The target is a DUF4258 domain-containing protein from Gammaproteobacteria.

Target sequence: MKVRKTKKWLAENDHLIHATMQKVASHVQREEGEWVLNTITLEGQDIPFKYKRRRRYKSLNGARVDIVYYPDKEVIARMTFEYMKVVKIALS

Starting nanobody binder, with each chain numbered sequentially: QLQLVESGGGLVQAGGSLRLSCTASGSYLVIGWFRQGPGKEREFVAYIRKRTGSTYYADSVKGRFTISRDNAKNTLYLQMNSLKSEDTAVYYCAAKEIFPWSGLVWGKGTRVTVSS

This is the structural model for those sequences.
Amino acid sequence: MKVRKTKKWLAENDHLIHATMQKVASHVQREEGEWVLNTITLEGQDIPFKYKRRRRYKSLNGARVDIVYYPDKEVIARMTFEYMKVVKIALS
Amino acid sequence: QLQLVESGGGLVQAGGSLRLSCTASGSYLVIGWFRQGPGKEREFVAYIRKRTGSTYYADSVKGRFTISRDNAKNTLYLQMNSLKSEDTAVYYCAAKEIFPWSGLVWGKGTRVTVSS
Repeated sequence: MKVRKTKKWLAENDHLIHATMQKVASHVQREEGEWVLNTITLEGQDIPFKYKRRRRYKSLNGARVDIVYYPDKEVIARMTFEYMKVVKIALS
Repeated sequence: QLQLVESGGGLVQAGGSLRLSCTASGSYLVIGWFRQGPGKEREFVAYIRKRTGSTYYADSVKGRFTISRDNAKNTLYLQMNSLKSEDTAVYYCAAKEIFPWSGLVWGKGTRVTVSS
């Protein structure tokens, strides 16, 4: 069970990207309804990383983080743009 | 806040060409051109994805219009060839900022008039 489930689990989660010691260039938190929408940028990457929280947390601006994410897309006015959807983020 | 300034509009004869410019004051995720003709709703014309450079066009302008960027000048272009009277419109530049505060940032527009 362990090996076959582990192999299947890894295959189903291989779309996830893991990065360590990434320096946060900016962190913006915006309250919307019962959620706090988080948008961060990382040094060396020109794409936003997005996630939600139930409350405001201390800003990660200038911190180093370990992050797990996958690419996703949004559409506005017929224009499609990419962002990274964060699954997990924590201080390194 | 991101600002967009269009230029290059004017009067041109049918079959002619015109190049529009849009200079951005900062970073964006996606940027494109829209237009609004007399008595019509604003419609999509073309856009370019910043990360990939991929370009996309409305069917009505494919093969006639070309969208491009000059990264050094942070400027978007729309080369319009084989212009028709139905291309007469105010052309708007629009971009999506990184932050989720609003929808699109819009320029003030530049008028293009195509005479017969």

Every structure and binding outcome here is a computed prediction, not a measurement.

The first candidate makes the binder substitutions Leu29→Phe and Arg49→Pro. Leu29 rests on target Pro48 and Phe81, while Arg49 hydrogen-bonds to the target's Thr80 backbone and forms a salt bridge with its Glu82. Compared with the starting design, our baseline, the pair produces looser predicted binding. No reliable pose emerges, but proline could supply neither of arginine's polar interactions.

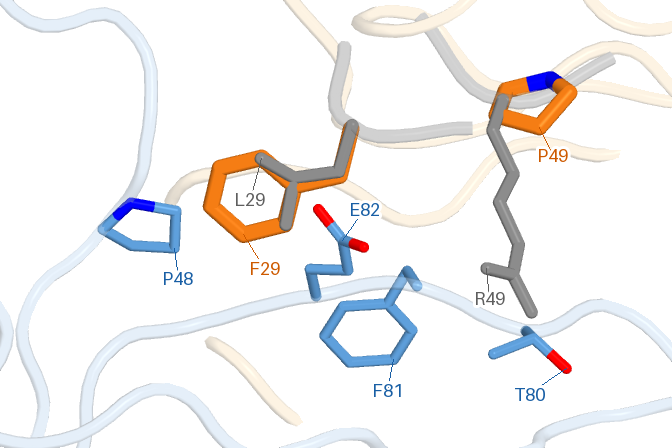
Leu29→Phe and Arg49→Pro, with old side chains gray, new ones orange, and target Pro48, Thr80, Phe81 and Glu82 blue. Dashes in these pictures mark polar contacts in a single prediction; only those that persist from model to model count as bonds in the text.

Arg49→Asp replaces the same arginine, alongside Phe99→His, where the old ring lies against target Val28. When these are modeled, the complex is stabilized, and both enter the baseline. Asp49 only grazes target Thr80, and His99 keeps the valine contact. The gain may be indirect, since binder Lys96 and Ile98 now reach target Ile76 and Pro48, respectively.

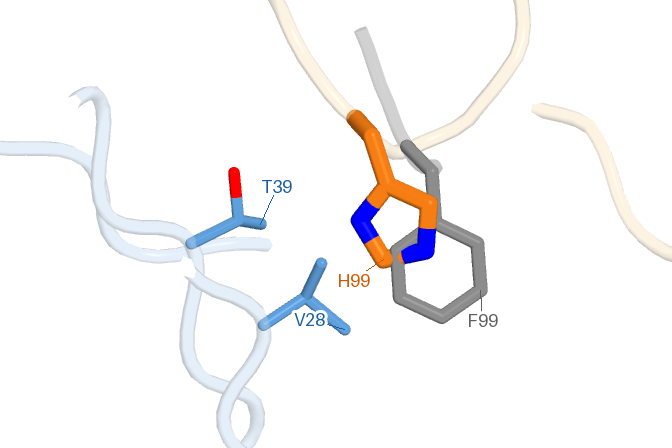
Phe99→His beside target Val28 and Thr39.

Next come Tyr47→Gln and Lys96→Ala. Tyr47 meets the target's Met79 and hydrogen-bonds to its Thr80 backbone; Lys96 lies against target Ile76 and Phe81. With both introduced, predicted affinity falls sharply. Gln47 keeps the hydrogen bond, but Ala96 loses the isoleucine, and the pose shifts, bringing binder Asp49 near target Glu82. Lost packing and charge repulsion probably contribute.

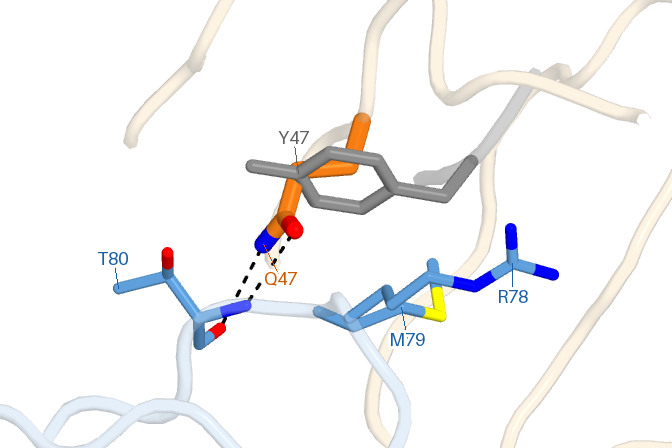
Tyr47→Gln with target Arg78, Met79 and Thr80.

Gly32→Asn, Lys96→Ala, Trp101→Tyr and Leu104→Asn are tried together. On the target, the glycine brushes Met79, the lysine contacts Ile76 and Phe81, the tryptophan Leu37, and the leucine Ile76 and Met79. Computationally, this candidate binds far less favorably than the baseline. Its placement is uncertain, though removing nonpolar surface opposite hydrophobic residues is a plausible cost.

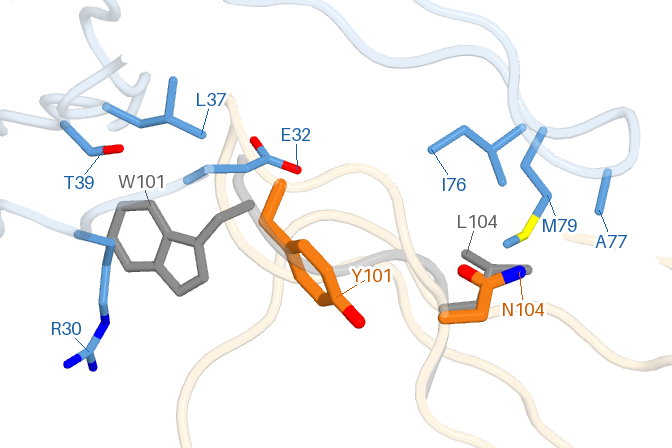
Trp101→Tyr and Leu104→Asn overlaid on the baseline pose, near target Leu37, Ile76 and Met79.

Val30→Tyr and Tyr47→Glu alter two binder residues that touch target Met79, with the valine also meeting target Phe81. Predicted affinity decreases greatly relative to the baseline. There is no dependable structure, but extra bulk and a charge may both suit this hydrophobic patch poorly.

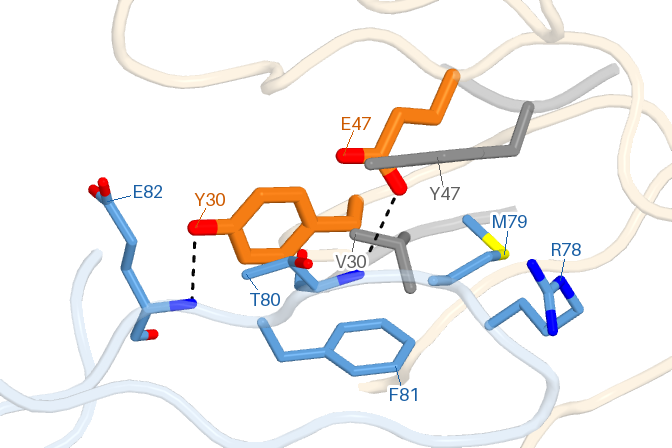
Val30→Tyr and Tyr47→Glu beside target Met79, Thr80 and Phe81.

Trp101→Asp and Leu104→Met replace a ring on target Leu37 and a leucine on target Ile76 and Met79. Against the baseline, they produce much looser predicted binding. Met104 retains both partners, whereas Asp101 merely skims target Arg30, making the missing ring the likelier cause.

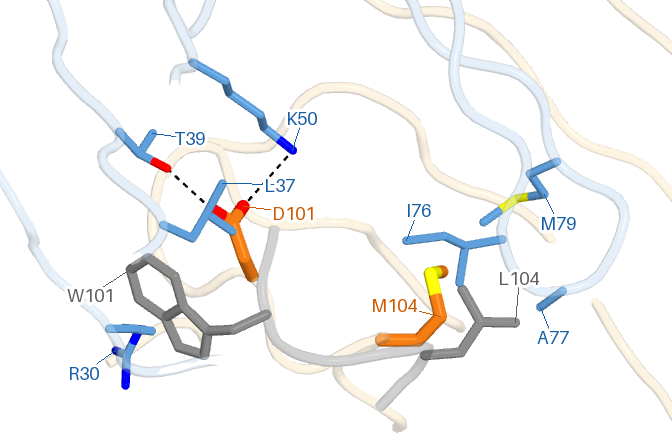
Trp101→Asp and Leu104→Met with target Arg30, Leu37, Ile76 and Met79.

Consider Leu29→Arg, Asp49→Asn, Ile98→Val and Trp101→Arg. Leu29 and Ile98 share target Pro48, Asp49 grazes target Thr80, and Trp101 covers target Leu37. When these are modeled, the complex is strongly destabilized. No trustworthy pose results; placing two charges at hydrophobic contacts may be responsible.

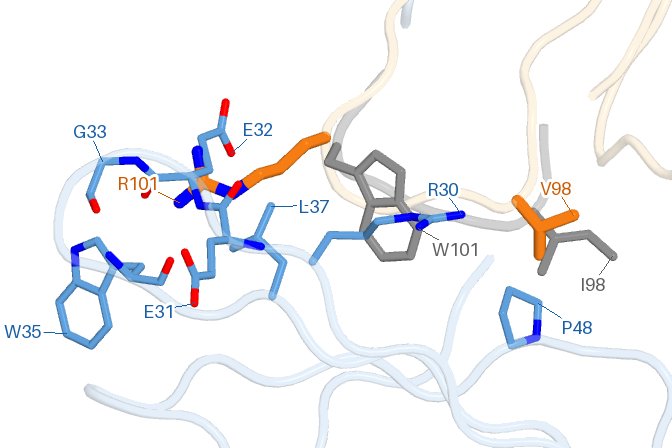
Trp101→Arg and Ile98→Val overlaid on the baseline pose, near target Arg30, Leu37 and Pro48.

Another candidate combines Asp49→Thr, Lys50→Arg, Pro100→Ala and Ser102→Tyr. The aspartate and proline lightly touch target Thr80 and Lys50, respectively; the other two lack steady partners. With these introduced, predicted affinity rises, and all four join the baseline. Tyr102 lies against target Glu32 and Leu37, and Ala100's backbone hydrogen-bonds to target Lys50. Binder His99 and Trp101 gain hydrogen bonds to the target's Ser26 and Asn38 backbone, respectively. A more fully engaged loop probably helps, though no substitution is isolated.

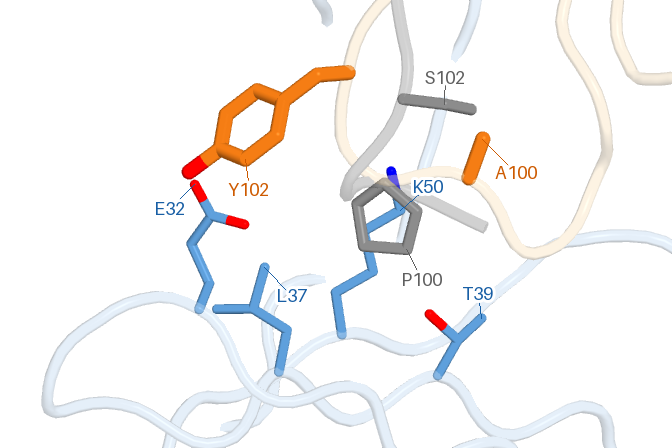
Pro100→Ala and Ser102→Tyr with target Glu32, Leu37, Thr39 and Lys50.

Now take Leu29→Val, Tyr47→Phe, Ala94→Asp and His99→Thr. On the target, the leucine contacts Pro48 and Phe81, the tyrosine Met79 and Thr80, and the histidine Ser26, Val28 and Thr39; the alanine brushes Met79. Computationally, this candidate binds much less favorably than the baseline. Without a reliable pose, lost hydrogen bonds and a buried charge remain only possible explanations.

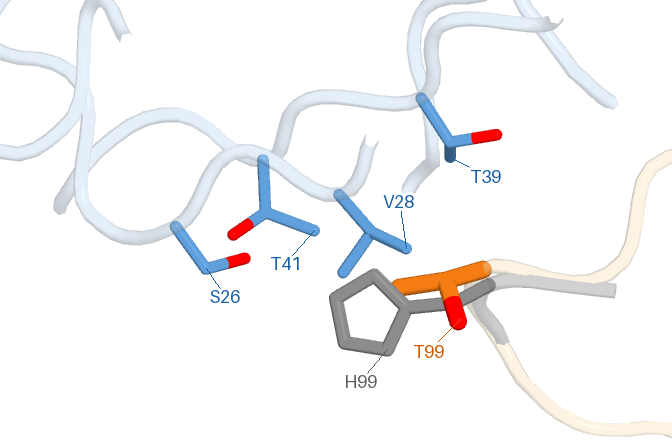
His99→Thr among target Ser26, Val28, Thr39 and Thr41.

Ile98→Pro and Tyr102→Phe change an isoleucine on target Thr41 and Pro48 and a tyrosine on target Glu32 and Leu37. Predicted affinity decreases relative to the baseline. Phe102 keeps its partners, but Pro98 makes only glancing contacts and binder Trp101 loses target Asn38. Proline may distort the loop.

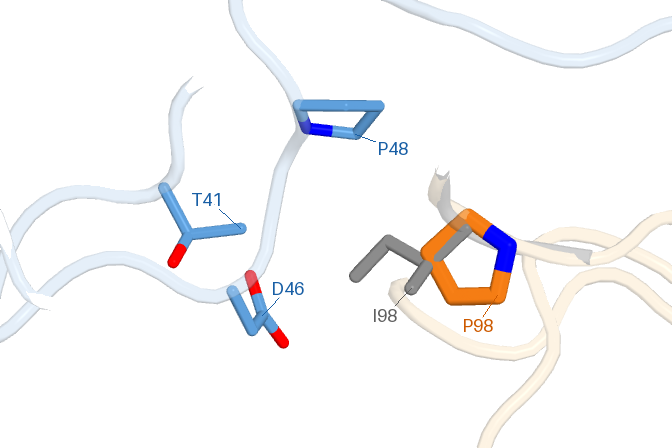
Ile98→Pro near target Thr41, Asp46 and Pro48.

Val30→Ala shortens a side chain on target Met79 and Phe81, while Arg50→Lys replaces one grazing target Asp46. Together they produce looser predicted binding than the baseline. Binder Lys50 has no steady partner, and binder Ala30 and Leu104 both lose target Met79, suggesting that covering this methionine matters.

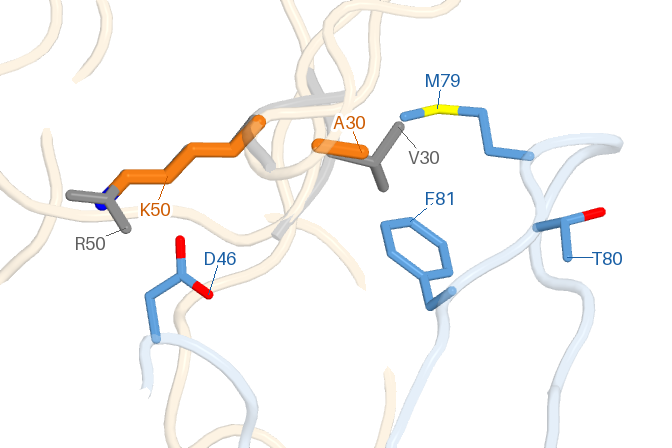
Val30→Ala and Arg50→Lys with target Asp46, Met79 and Phe81.

Leu29→Trp and Val30→Asp change neighbors that share target Phe81 and touch target Pro48 and Met79, respectively. When they are modeled, the complex is greatly destabilized. Trp29 lies along target Asp46, Ile47 and Pro48, while binder Asp30 and Leu104 lose the methionine. Holding a carboxylate against target Phe81 is probably costly too.

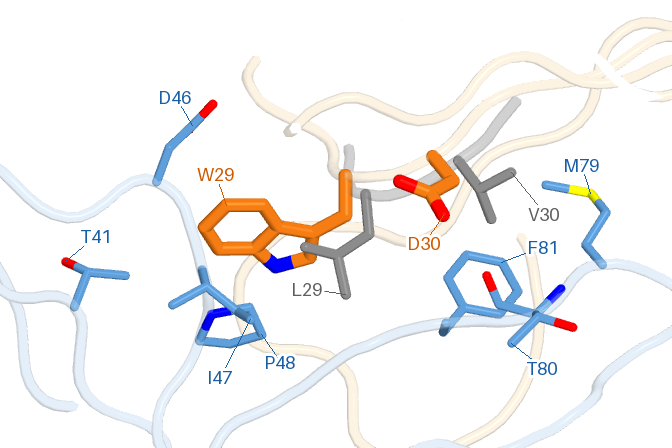
Leu29→Trp and Val30→Asp near target Asp46, Pro48, Met79 and Phe81.

Thr49→Tyr and Gly103→Thr enlarge residues that just reach target Thr80 and Ile76, respectively. With both introduced, predicted affinity falls. Neither new side chain finds a firm contact, and binder Trp101 loses its hydrogen bond to target Asn38. The loop may need glycine's flexibility.

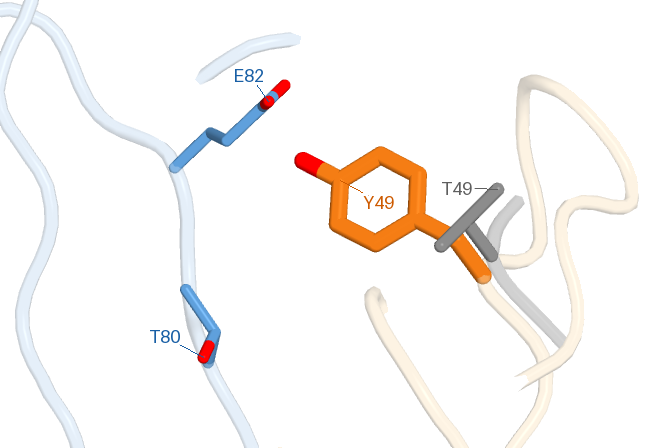
Thr49→Tyr beside target Thr80 and Glu82.

Val30→Ile and Tyr47→Phe revisit two partners of target Met79, the tyrosine also bonding to the target's Thr80 backbone. Computationally, the candidate binds far less favorably than the baseline. Its pose is unresolved, but a missing hydroxyl or crowding by isoleucine could explain why such conservative substitutions cost so much.

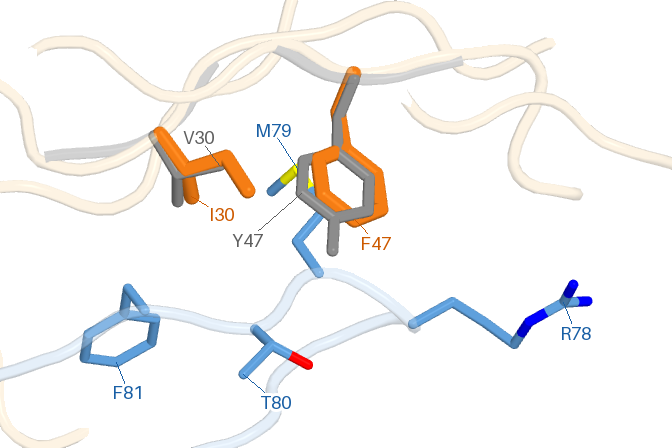
Tyr47→Phe and Val30→Ile overlaid on the baseline pose, with target Met79, Thr80 and Phe81.

Leu29→Gln and Arg51→Ser replace the leucine on target Pro48 and Phe81 and an arginine salt-bridged to target Glu82. Predicted affinity roughly matches the baseline, which is retained. Gln29 preserves the packing and hydrogen-bonds to that glutamate's backbone, and Ser51 also bonds to the glutamate. These gains may offset losing the salt bridge and binder Trp101's hold on target Asn38.

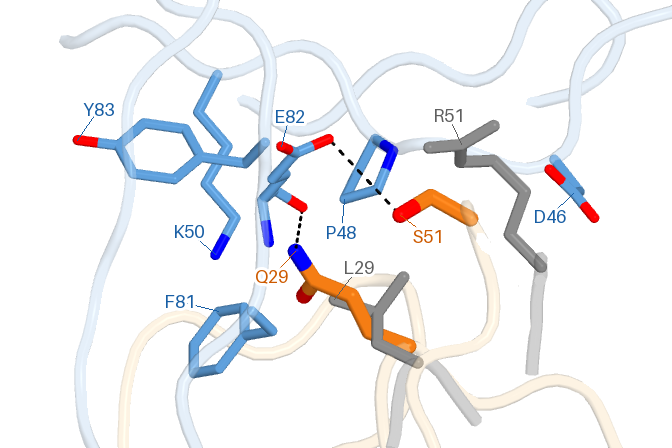
Leu29→Gln and Arg51→Ser with target Pro48, Phe81 and Glu82.

Trp101→Pro comes with Gly103→Val. The tryptophan contacts target Leu37, Lys50, Tyr51 and Lys52 and hydrogen-bonds to target Asn38 and Thr39; the glycine brushes target Ile76. The pair produces much looser predicted binding than the baseline. Pro101 touches only target Lys50, Val103 has no steady partner, and binder His99 and Ala100 lose backbone hydrogen bonds. Both packing and loop shape probably suffer.

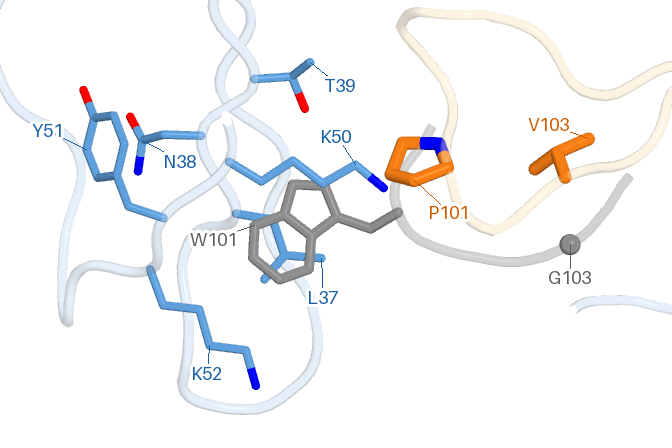
Trp101→Pro and Gly103→Val near target Leu37, Asn38, Thr39 and Lys50.

Arg50→Lys and Ala100→Pro restore two starting residues. The arginine skims target Asp46, and the alanine's backbone hydrogen-bonds to target Lys50. When the pair is modeled, the complex is stabilized, making this the baseline. Neither new residue contacts the target steadily, and some neighboring packing is lost, so contacts do not explain the gain. Proline might stiffen the loop usefully.

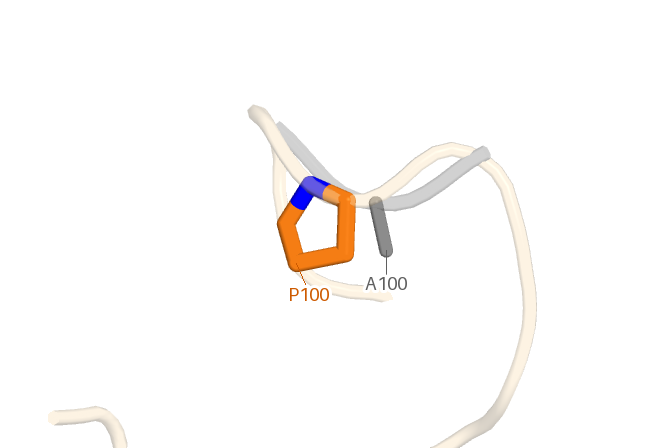
Ala100→Pro, with no target residue close enough to draw.

Leu29→Asn and His99→Phe alter the leucine on target Pro48 and Phe81 and the histidine engaging target Ser26, Val28 and Thr39. With both introduced, predicted affinity falls steeply. The binder cannot be placed reliably, but asparagine offers less nonpolar surface, and phenylalanine cannot make histidine's side-chain hydrogen bond.

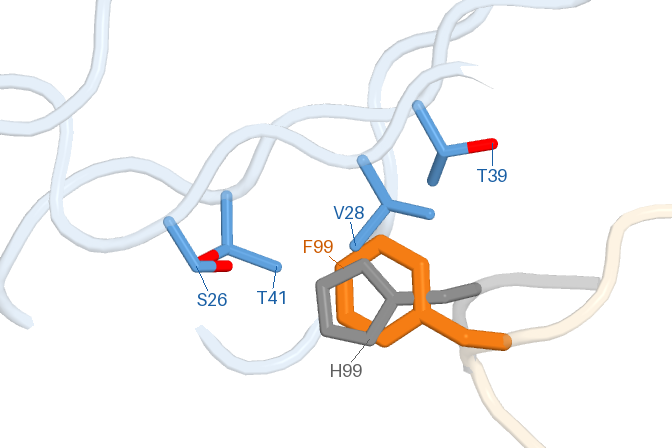
His99→Phe among target Ser26, Val28, Thr39 and Thr41.

Val30→Gly, Lys50→Arg, Thr52→Ser and Pro100→Ala arrive together. Of the old residues, only the valine has steady partners, target Met79 and Phe81. Computationally, this candidate binds less favorably than the baseline. Arg50 forms a salt bridge with target Asp46 and Ala100 bonds to target Lys50, but Gly30 scarcely reaches the phenylalanine. Lost valine packing may contribute, as may undoing the favored Lys50 and Pro100 pairing in the binder.

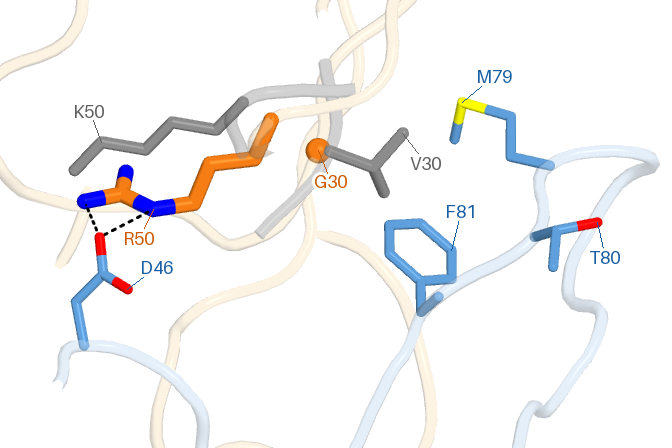
Val30→Gly and Lys50→Arg with target Asp46, Met79 and Phe81.

The best design overall carries Arg49→Thr, Phe99→His and Ser102→Tyr. It is predicted to bind far better than the start, with a confidently modeled interface.

Final sequence: QLQLVESGGGLVQAGGSLRLSCTASGSYLVIGWFRQGPGKEREFVAYITKRTGSTYYADSVKGRFTISRDNAKNTLYLQMNSLKSEDTAVYYCAAKEIHPWYGLVWGKGTRVTVSS

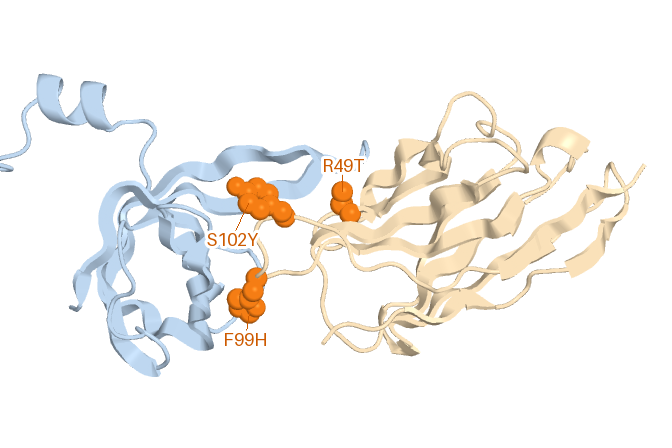
The whole final complex, with the target pale blue, the binder pale orange, and side chains that differ from the start as orange spheres.

The predictions favor a binder that covers the target's stretch from Ile76 to Phe81, especially Met79, with closely fitted nonpolar surface. Binder Leu29, Val30, Phe34, Phe44, Leu104 and the long chain of Lys96 provide it. Binder Tyr47 adds both a ring and a hydrogen bond to the target's Thr80 backbone, and binder Arg51 pairs with target Glu82. This edge has some latitude, accepting glutamine at binder position 29 together with serine at 51.

They also favor a binder loop of aromatic residues that can hydrogen-bond: His99 against target Ser26, Val28 and Thr39, Trp101 across the target's Leu37 to Thr39 and Lys50 to Lys52 segments, and Tyr102 against target Glu32 and Leu37. Binder Pro100 and Lys50 are preferred as a pair despite lacking steady contacts.

The predictions disfavor resizing binder Val30, replacing binder Tyr47, Lys96, His99 or Trp101, enlarging binder Gly103, and introducing charges at hydrophobic contacts. Because every candidate combines substitutions, these preferences for individual positions remain inferences.